Researcher: The target is a GIY-YIG domain-containing protein from Gammaproteobacteria.

Target sequence: MNADKPWFIYLLRCADNSLYAGVTTDISRRLLEHNTCNVKGAKYTRVRRPVTLAYAEPANTRQQACQREYQIRKLSKTKKEQLVNSYIKTQL

Starting nanobody, numbered sequentially: QLQLVESGGGLVQAGGSLRLSCTASGSIWNMGWFRQGPGKEREFVAVILENGGGTYYVDSVKGRFTISRDNAKNTLYLQMNSLKSEDTAVYYCAAKTPENKRYRYWGKGTRVTVSS

In silico complex, binder last:
């Protein structure tokens, strides 16, 4: 594991109730970029602001984070919502 | 320069508990606990992210360790319960800023030894 550079896979809840998946080393910075930065954000989230963090999990490496992001993108709507619900419970 | 100072380490029997503290000399963005066991590489243990980013744990400590932060005191905590011999390590407090991908600010570490 790259101990000083943890990676995260995340889902954002968009204003139209859709979910957006991404990877980052800094969820707090990336969320701010999605909501406020027209250059570093994403086109998908820029037109669906505000976005909020709905799910995240850590990964040991960038490669593992990207592989997990791919798996999450392929999940059904129901299973993505199950991830969101489980995350909310762990953060309460 | 930002300084991080850990405390609370020590010798404890398996099944026991310890609470680690880390005091920062100034305001910081994201903070976390990392550890390095004997003959092992340093690993992430737990992080707490700013601005609603949440808390995250390595799988081996989920349900046993709790990270928390008192922003008014610039202090990070790690409550360690149900300690196992595998938790024996030097525990490091670390912090990063938004412009850096790596945790750049590190304390000197506090030693935790779990005996059976």
């Amino acid at each position: 594991m790259n101990a000083d550079k943890p990676w995260f896979i995340y889902l954002l809840r968009c204003a139209d109730n859709s979910l957006y998946a991404g990877v980052t080393t800094d969820i707090s910075r990336r969320l701010l970029e999605h909501n406020t930065c027209n250059v570093k954000g994403a086109k998908y989230t820029r037109v669906r602001r505000p976005v909020t963090l709905a799910y995240a999990e850590p990964a040991n490496t960038r490669q593992q984070a990207c592989q997990r992001e791919y798996q999450i993108r392929k999940l059904s709507k129901t299973k993505k919502e199950q991830l969101v619900n489980s995350y909310i419970k762990t953060q309460l | 320069q930002l300084q991080l100072v850990e405390s609370g380490g020590g010798l404890v029997q398996a099944g026991g508990s310890l609470r680690l503290s880390c005091t920062a000399s100034g305001s910081i963005w994201n903070m976390g606990w990392f550890r390095q066991g004997p003959g092992k590489e340093r690993e992430f243990v737990a992080v707490i992210l700013e601005n609603g980013g949440g808390t995250y744990y390595v799988d081996s400590v989920k349900g046993r360790f709790t990270i928390s932060r008192d922003n008014a005191k610039n202090t990070l905590y790690l409550q360690m319960n149900s300690l196992k011999s595998e938790d024996t390590a030097v525990y490091y407090c670390a912090a990063k800023t938004p412009e850096n991908k790596r945790y750049r600010y590190w304390g000197k570490g506090t030693r935790v030894t779990v005996s059976s």

Modeller: All the structures and binding outcomes discussed here are computed, not measured.

Researcher: What does P98A do in the binder's CDR3 loop?

Modeller: It is predicted to weaken binding. Binder P98 rests against target R29 and hydrogen-bonds to it through the backbone. The alanine candidate has no reliable pose, so its contacts are unknown. Proline restricts the backbone and may help shape this loop. The starting sequence remains the working design.

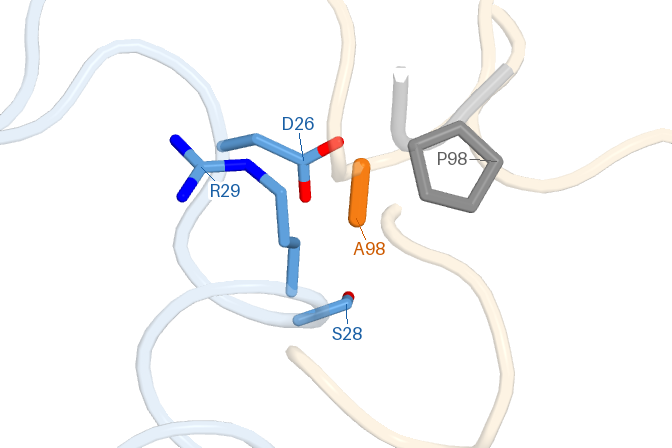
P98A is overlaid on the earlier pose near target D26, S28 and R29, with the old side chain gray, the new one orange and target residues blue. Throughout, dashed lines are the polar contacts of just the one model drawn; the text goes by what most predictions agree on, which may be fewer bonds.

Researcher: And T55D, toward the end of CDR2?

Modeller: Predicted affinity decreases. The backbone of binder T55 hydrogen-bonds to Q91 in a target helix. Aspartate could in principle keep that bond, and the candidate's placement is uncertain, so the contacts don't explain the loss.

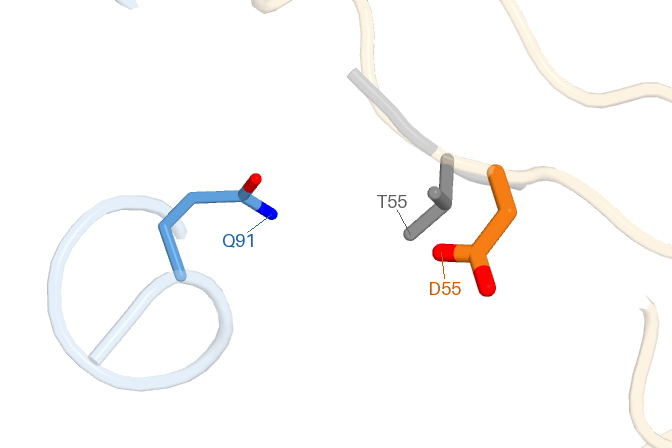
Binder edit T55D is shown beside target Q91.

Researcher: What about its neighbour, with Y56W?

Modeller: Predicted binding is reduced. Binder Y56 lies against target F8, I27, A56, P58 and Y87, a largely hydrophobic patch, and hydrogen-bonds to Y87. Tryptophan gives no dependable pose. Its double ring may be too bulky for the space.

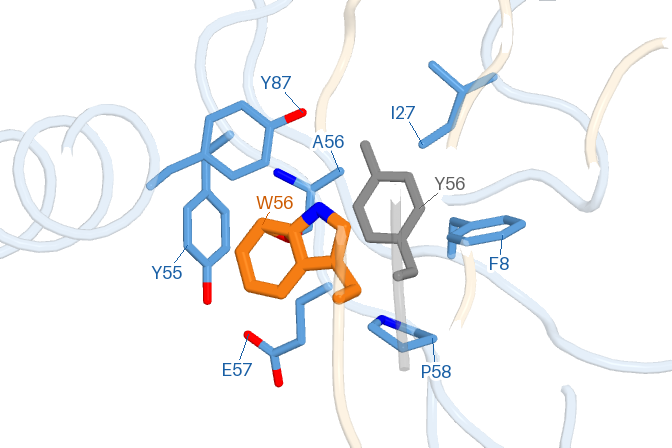
Y56W is shown among target F8, I27, A56, P58 and Y87.

Researcher: How does W29R fare in CDR1?

Modeller: That edit is predicted to weaken binding. Binder W29 hydrogen-bonds to target D26 and touches target S28. Arginine might seem a natural partner for the aspartate, but the target's own R29 is nearby. Repulsion is one possibility, though the new complex is too uncertain to show it.

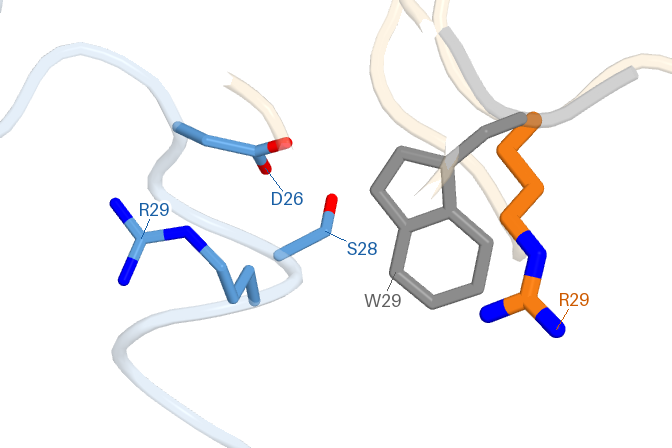
Binder edit W29R is laid onto the earlier pose beside target D26, S28 and R29.

Researcher: K96R, in CDR3, keeps the positive charge. What happens?

Modeller: Predicted affinity decreases. Binder K96 forms a salt bridge with target D26, whereas the arginine candidate cannot be placed with confidence. Charge alone seems insufficient, perhaps because arginine's broad, flat tip fits less well than lysine's compact amine.

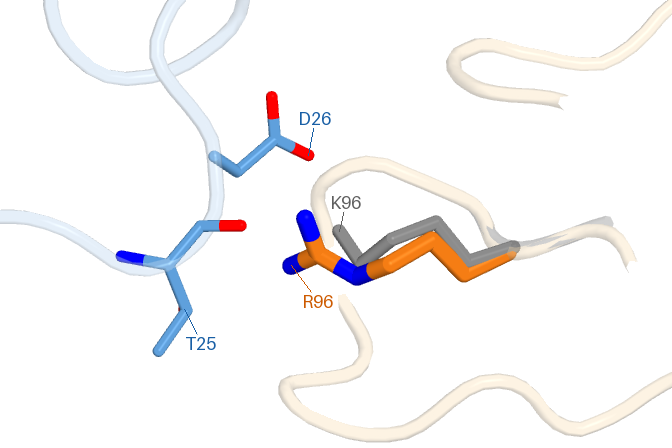
K96R is superimposed on the earlier pose near target T25 and D26.

Researcher: What does P98I give?

Modeller: Predicted binding is reduced. Isoleucine offers more hydrophobic surface than alanine, but no trustworthy pose shows it replacing proline's contacts with target R29. Both replacements lack the ring, which fits a role for proline in constraining the loop.

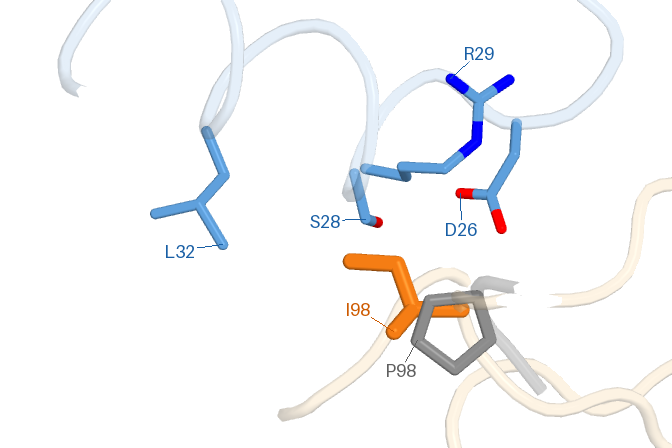
P98I is laid onto the earlier pose near target D26, S28, R29 and L32.

Researcher: And Y56V?

Modeller: Predicted affinity increases greatly, and this becomes the working design. Binder V56 gives up tyrosine's contacts with target I27 and Y87, but still sits against target F8, A56 and P58 and adds E57. Elsewhere, binder F44 now meets target P6 and F8, and the backbone of binder T55 hydrogen-bonds to target Y87. My inference is that a compact hydrophobic side chain lets the surrounding surfaces settle together.

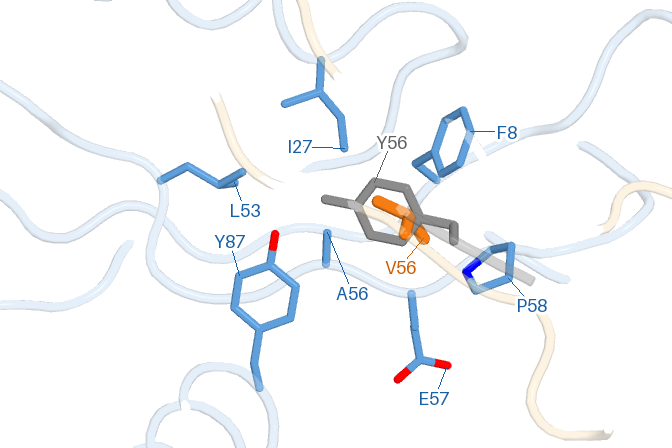
Y56V is shown with target F8, I27, A56, E57, P58 and Y87.

Researcher: With V56 in place, what does P98A do?

Modeller: It is predicted to weaken binding sharply. The backbone hydrogen bond from binder P98 to target R29 disappears, and alanine makes no lasting contact. Binder R42 also loses touch with target A3, suggesting that the effect spreads beyond the loop. Proline stays.

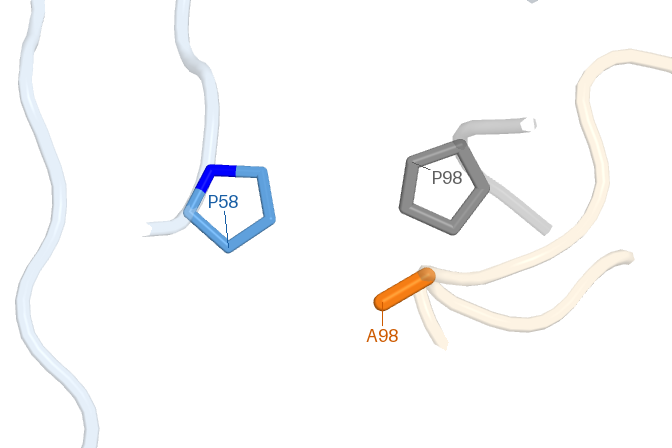
P98A is shown with the old binder laid onto the new pose and target P58 drawn.

Researcher: How about W29T?

Modeller: Predicted binding is improved, so T29 joins V56 in the working design. Binder W29 hydrogen-bonds to target D26 and leans on target S28 and R29, while threonine has no persistent contact. The contacts don't explain the gain, though it does suggest that the tryptophan's interactions are dispensable.

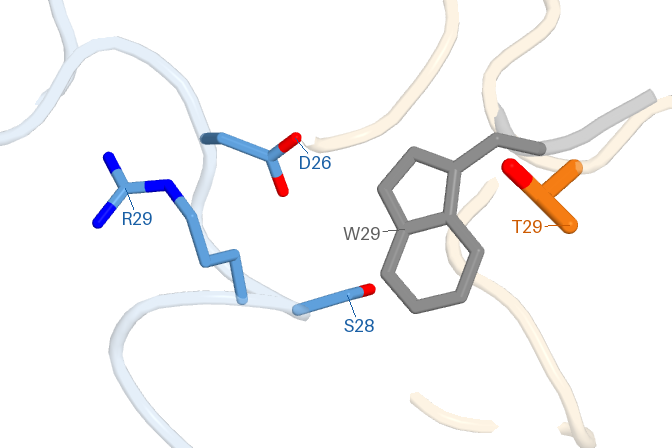
Binder edit W29T is shown near target D26, S28 and R29.

Researcher: What if V56Y now restores the tyrosine?

Modeller: Predicted affinity decreases steeply. Valine's fit against target F8, A56, E57 and P58 gives way to an uncertain pose. The preference for valine over tyrosine therefore holds with either tryptophan or threonine at binder position 29.

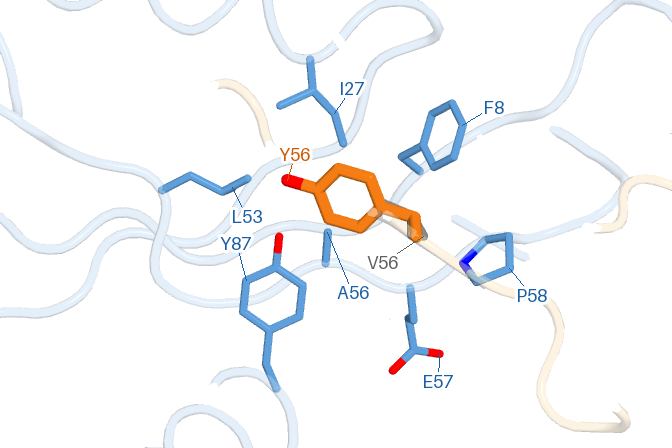
V56Y is overlaid on the earlier pose among target F8, I27, A56, E57, P58 and Y87.

Researcher: What comes of R102G in CDR3?

Modeller: Predicted binding is reduced. Binder R102 lies along target D4 and K5 and forms a salt bridge with D4, despite the nearby positive charge of K5. Glycine only grazes D4, and binder K101 loses its contact with target K5. Binder R42 gains a salt bridge to target D4, and binder K96 a hydrogen bond to the backbone of target T25, but these apparently don't compensate.

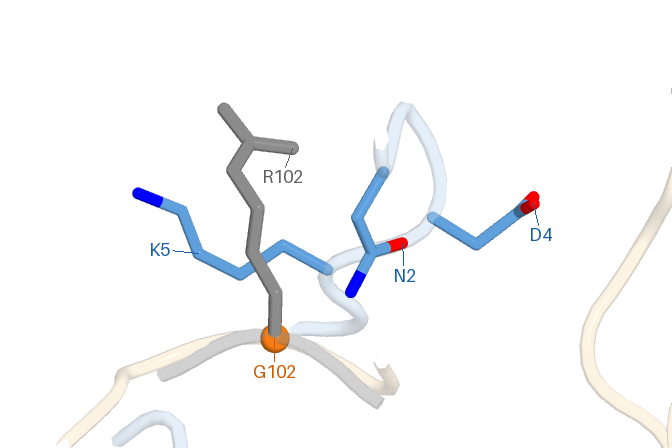
R102G is shown beside target N2, D4 and K5.

Researcher: And next door, K101R?

Modeller: This candidate is predicted to weaken binding. Binder K101 rests on target K5, whereas arginine forms a salt bridge with target D26 and touches target R29. Meanwhile, binder R102 loses its packing against target D4 and K5. The new charge pair seems to come at too great a cost to contacts along the target's N-terminal loop.

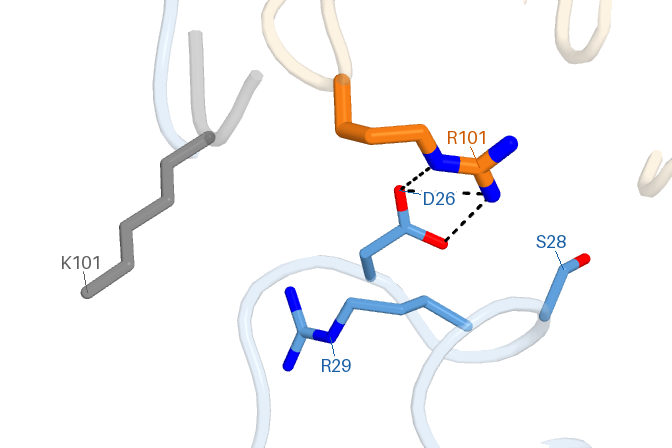
K101R is shown near target D26, S28 and R29, with the old binder laid onto the new pose.

Researcher: How does V56S compare with the working design?

Modeller: Predicted binding is greatly reduced, and no convincing pose emerges. Serine is small and polar, and probably cannot replace valine's methyl groups against target F8, A56 and P58. Taken with tyrosine and tryptophan, it suggests that this site needs hydrophobic character as well as modest size.

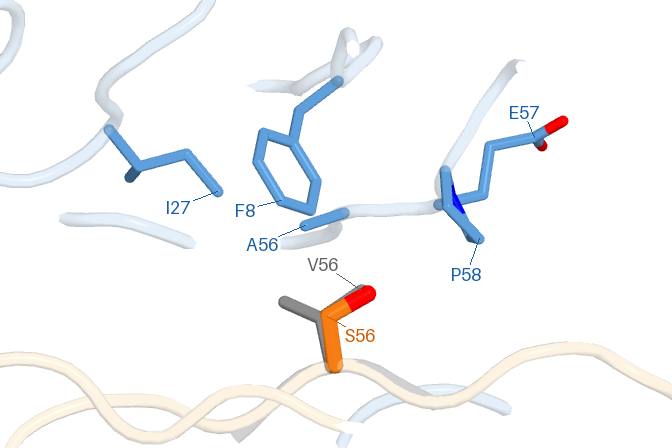
V56S is superimposed on the earlier pose among target F8, I27, A56, E57 and P58.

Researcher: What about K96H?

Modeller: Predicted affinity decreases markedly. Histidine is shorter and mostly neutral, and merely brushes target D26 where lysine makes a salt bridge. Binder N30 gains a hydrogen bond to target S28, and the charge of binder R102 is no longer close to target K5. However, binder R42 and K101 lose their respective contacts with target A3 and K5. The missing salt bridge is a likely cause of the drop.

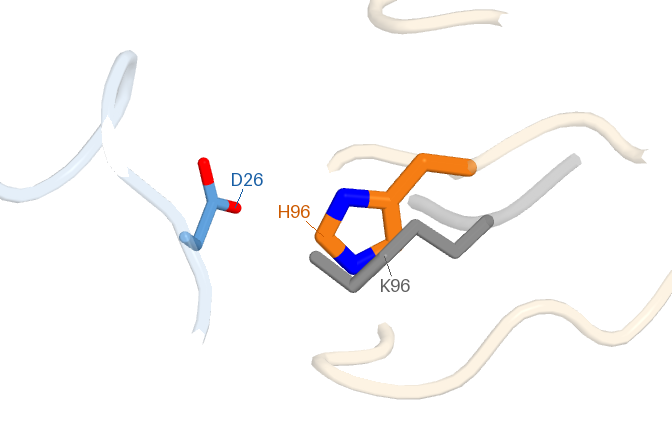
K96H is shown next to target D26.

Researcher: And reversing the charge with K96D?

Modeller: That is predicted to weaken binding substantially. Binder D96 finds a salt bridge with target K5, but sits close to the like charge of target D26. Binder R104 gains a hydrogen bond to the backbone of target D4, while binder R42, K101 and R102 lose packing against target A3, K5 and D4, respectively. Together, the arginine, histidine and aspartate candidates suggest that lysine's charge and shape both matter.

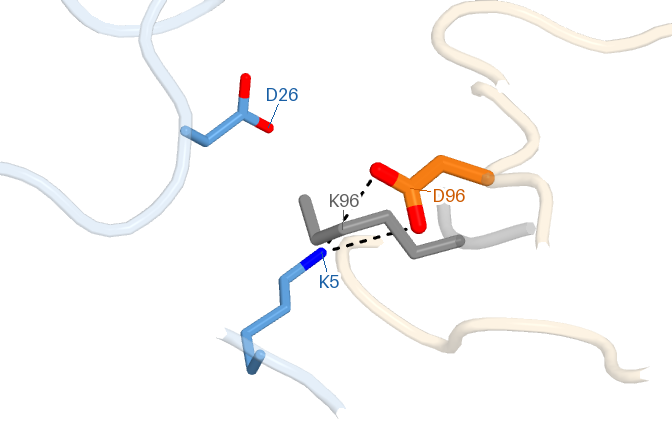
K96D is shown with target K5 and D26.

Researcher: What does T97Y do?

Modeller: Predicted binding is essentially unchanged. Neither threonine nor tyrosine keeps up a contact with the target at this CDR3 position, so the ring seems to be tolerated without contributing. The working design keeps T97.

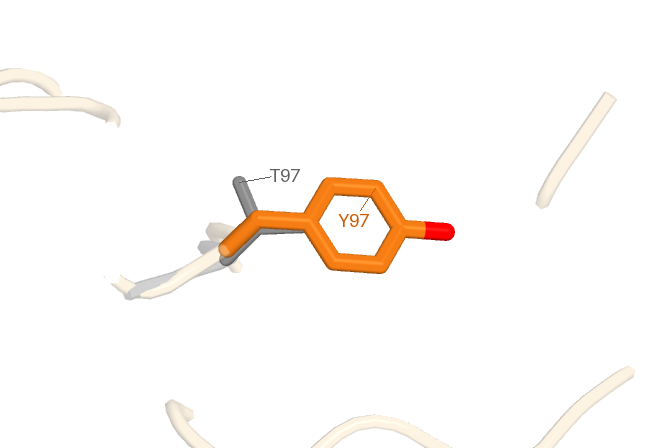
Binder edit T97Y is shown with no target residue close enough to draw.

Researcher: And R102L?

Modeller: Predicted affinity decreases by a large margin. Leucine still touches target K5 but lacks arginine's packing and salt bridge with target D4. As with glycine, binder K96 gains a hydrogen bond to the backbone of target T25, and binder K101 loses target K5. Both replacements point to the value of the charge pair with D4, though the contacts don't explain why leucine costs more.

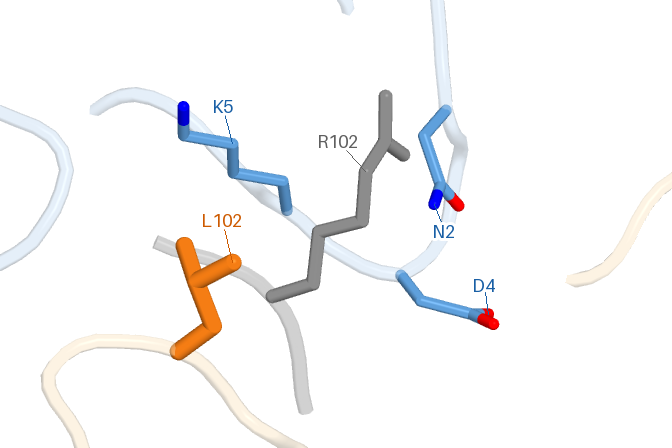
R102L is shown beside target N2, D4 and K5.

Researcher: Which design is best overall?

Modeller: It is the working design carrying Y56V and W29T. Its modelled interface is confident, and its predicted binding is greatly improved over the start.

Final sequence: QLQLVESGGGLVQAGGSLRLSCTASGSITNMGWFRQGPGKEREFVAVILENGGGTVYVDSVKGRFTISRDNAKNTLYLQMNSLKSEDTAVYYCAAKTPENKRYRYWGKGTRVTVSS

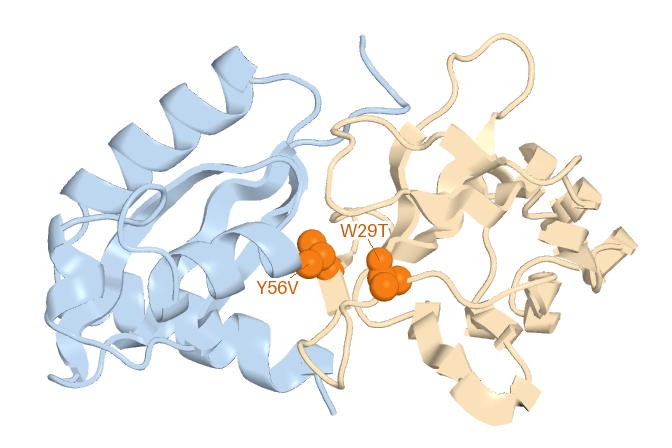
The final complex is shown with the target pale blue, the binder pale orange and the side chains changed by W29T and Y56V as orange spheres.

Researcher: So what does this target want from a binder?

Modeller: The predictions favor close hydrophobic packing around target F8. Binder V56 covers target F8, A56, E57 and P58, supported by binder F44 and V47 on the same patch and binder L49 against target I27. Binder T55 adds hydrogen bonds to target Y87 and Q91. Binder position 56 does best with a compact nonpolar side chain, rather than a large aromatic or serine, and position 55 prefers threonine to aspartate.

They also favor particular positive residues facing the target's aspartates: binder K96 for target D26, and binder R102 for target D4. Along the target's N-terminal loop, binder K101 meets target K5, binder W106 meets target D4, and binder F34 and R42 meet target A3. Binder Y103 pairs backbone to backbone with target D4 and rests on target P6.

In CDR3, the predictions argue against removing the charge at 96 or 102, or treating arginine as interchangeable with lysine at 96 or 101. They favor keeping binder P98, possibly for loop shape, since it has no steady contact in the final complex. At binder position 29 they favor threonine, even though tryptophan touches more of the target.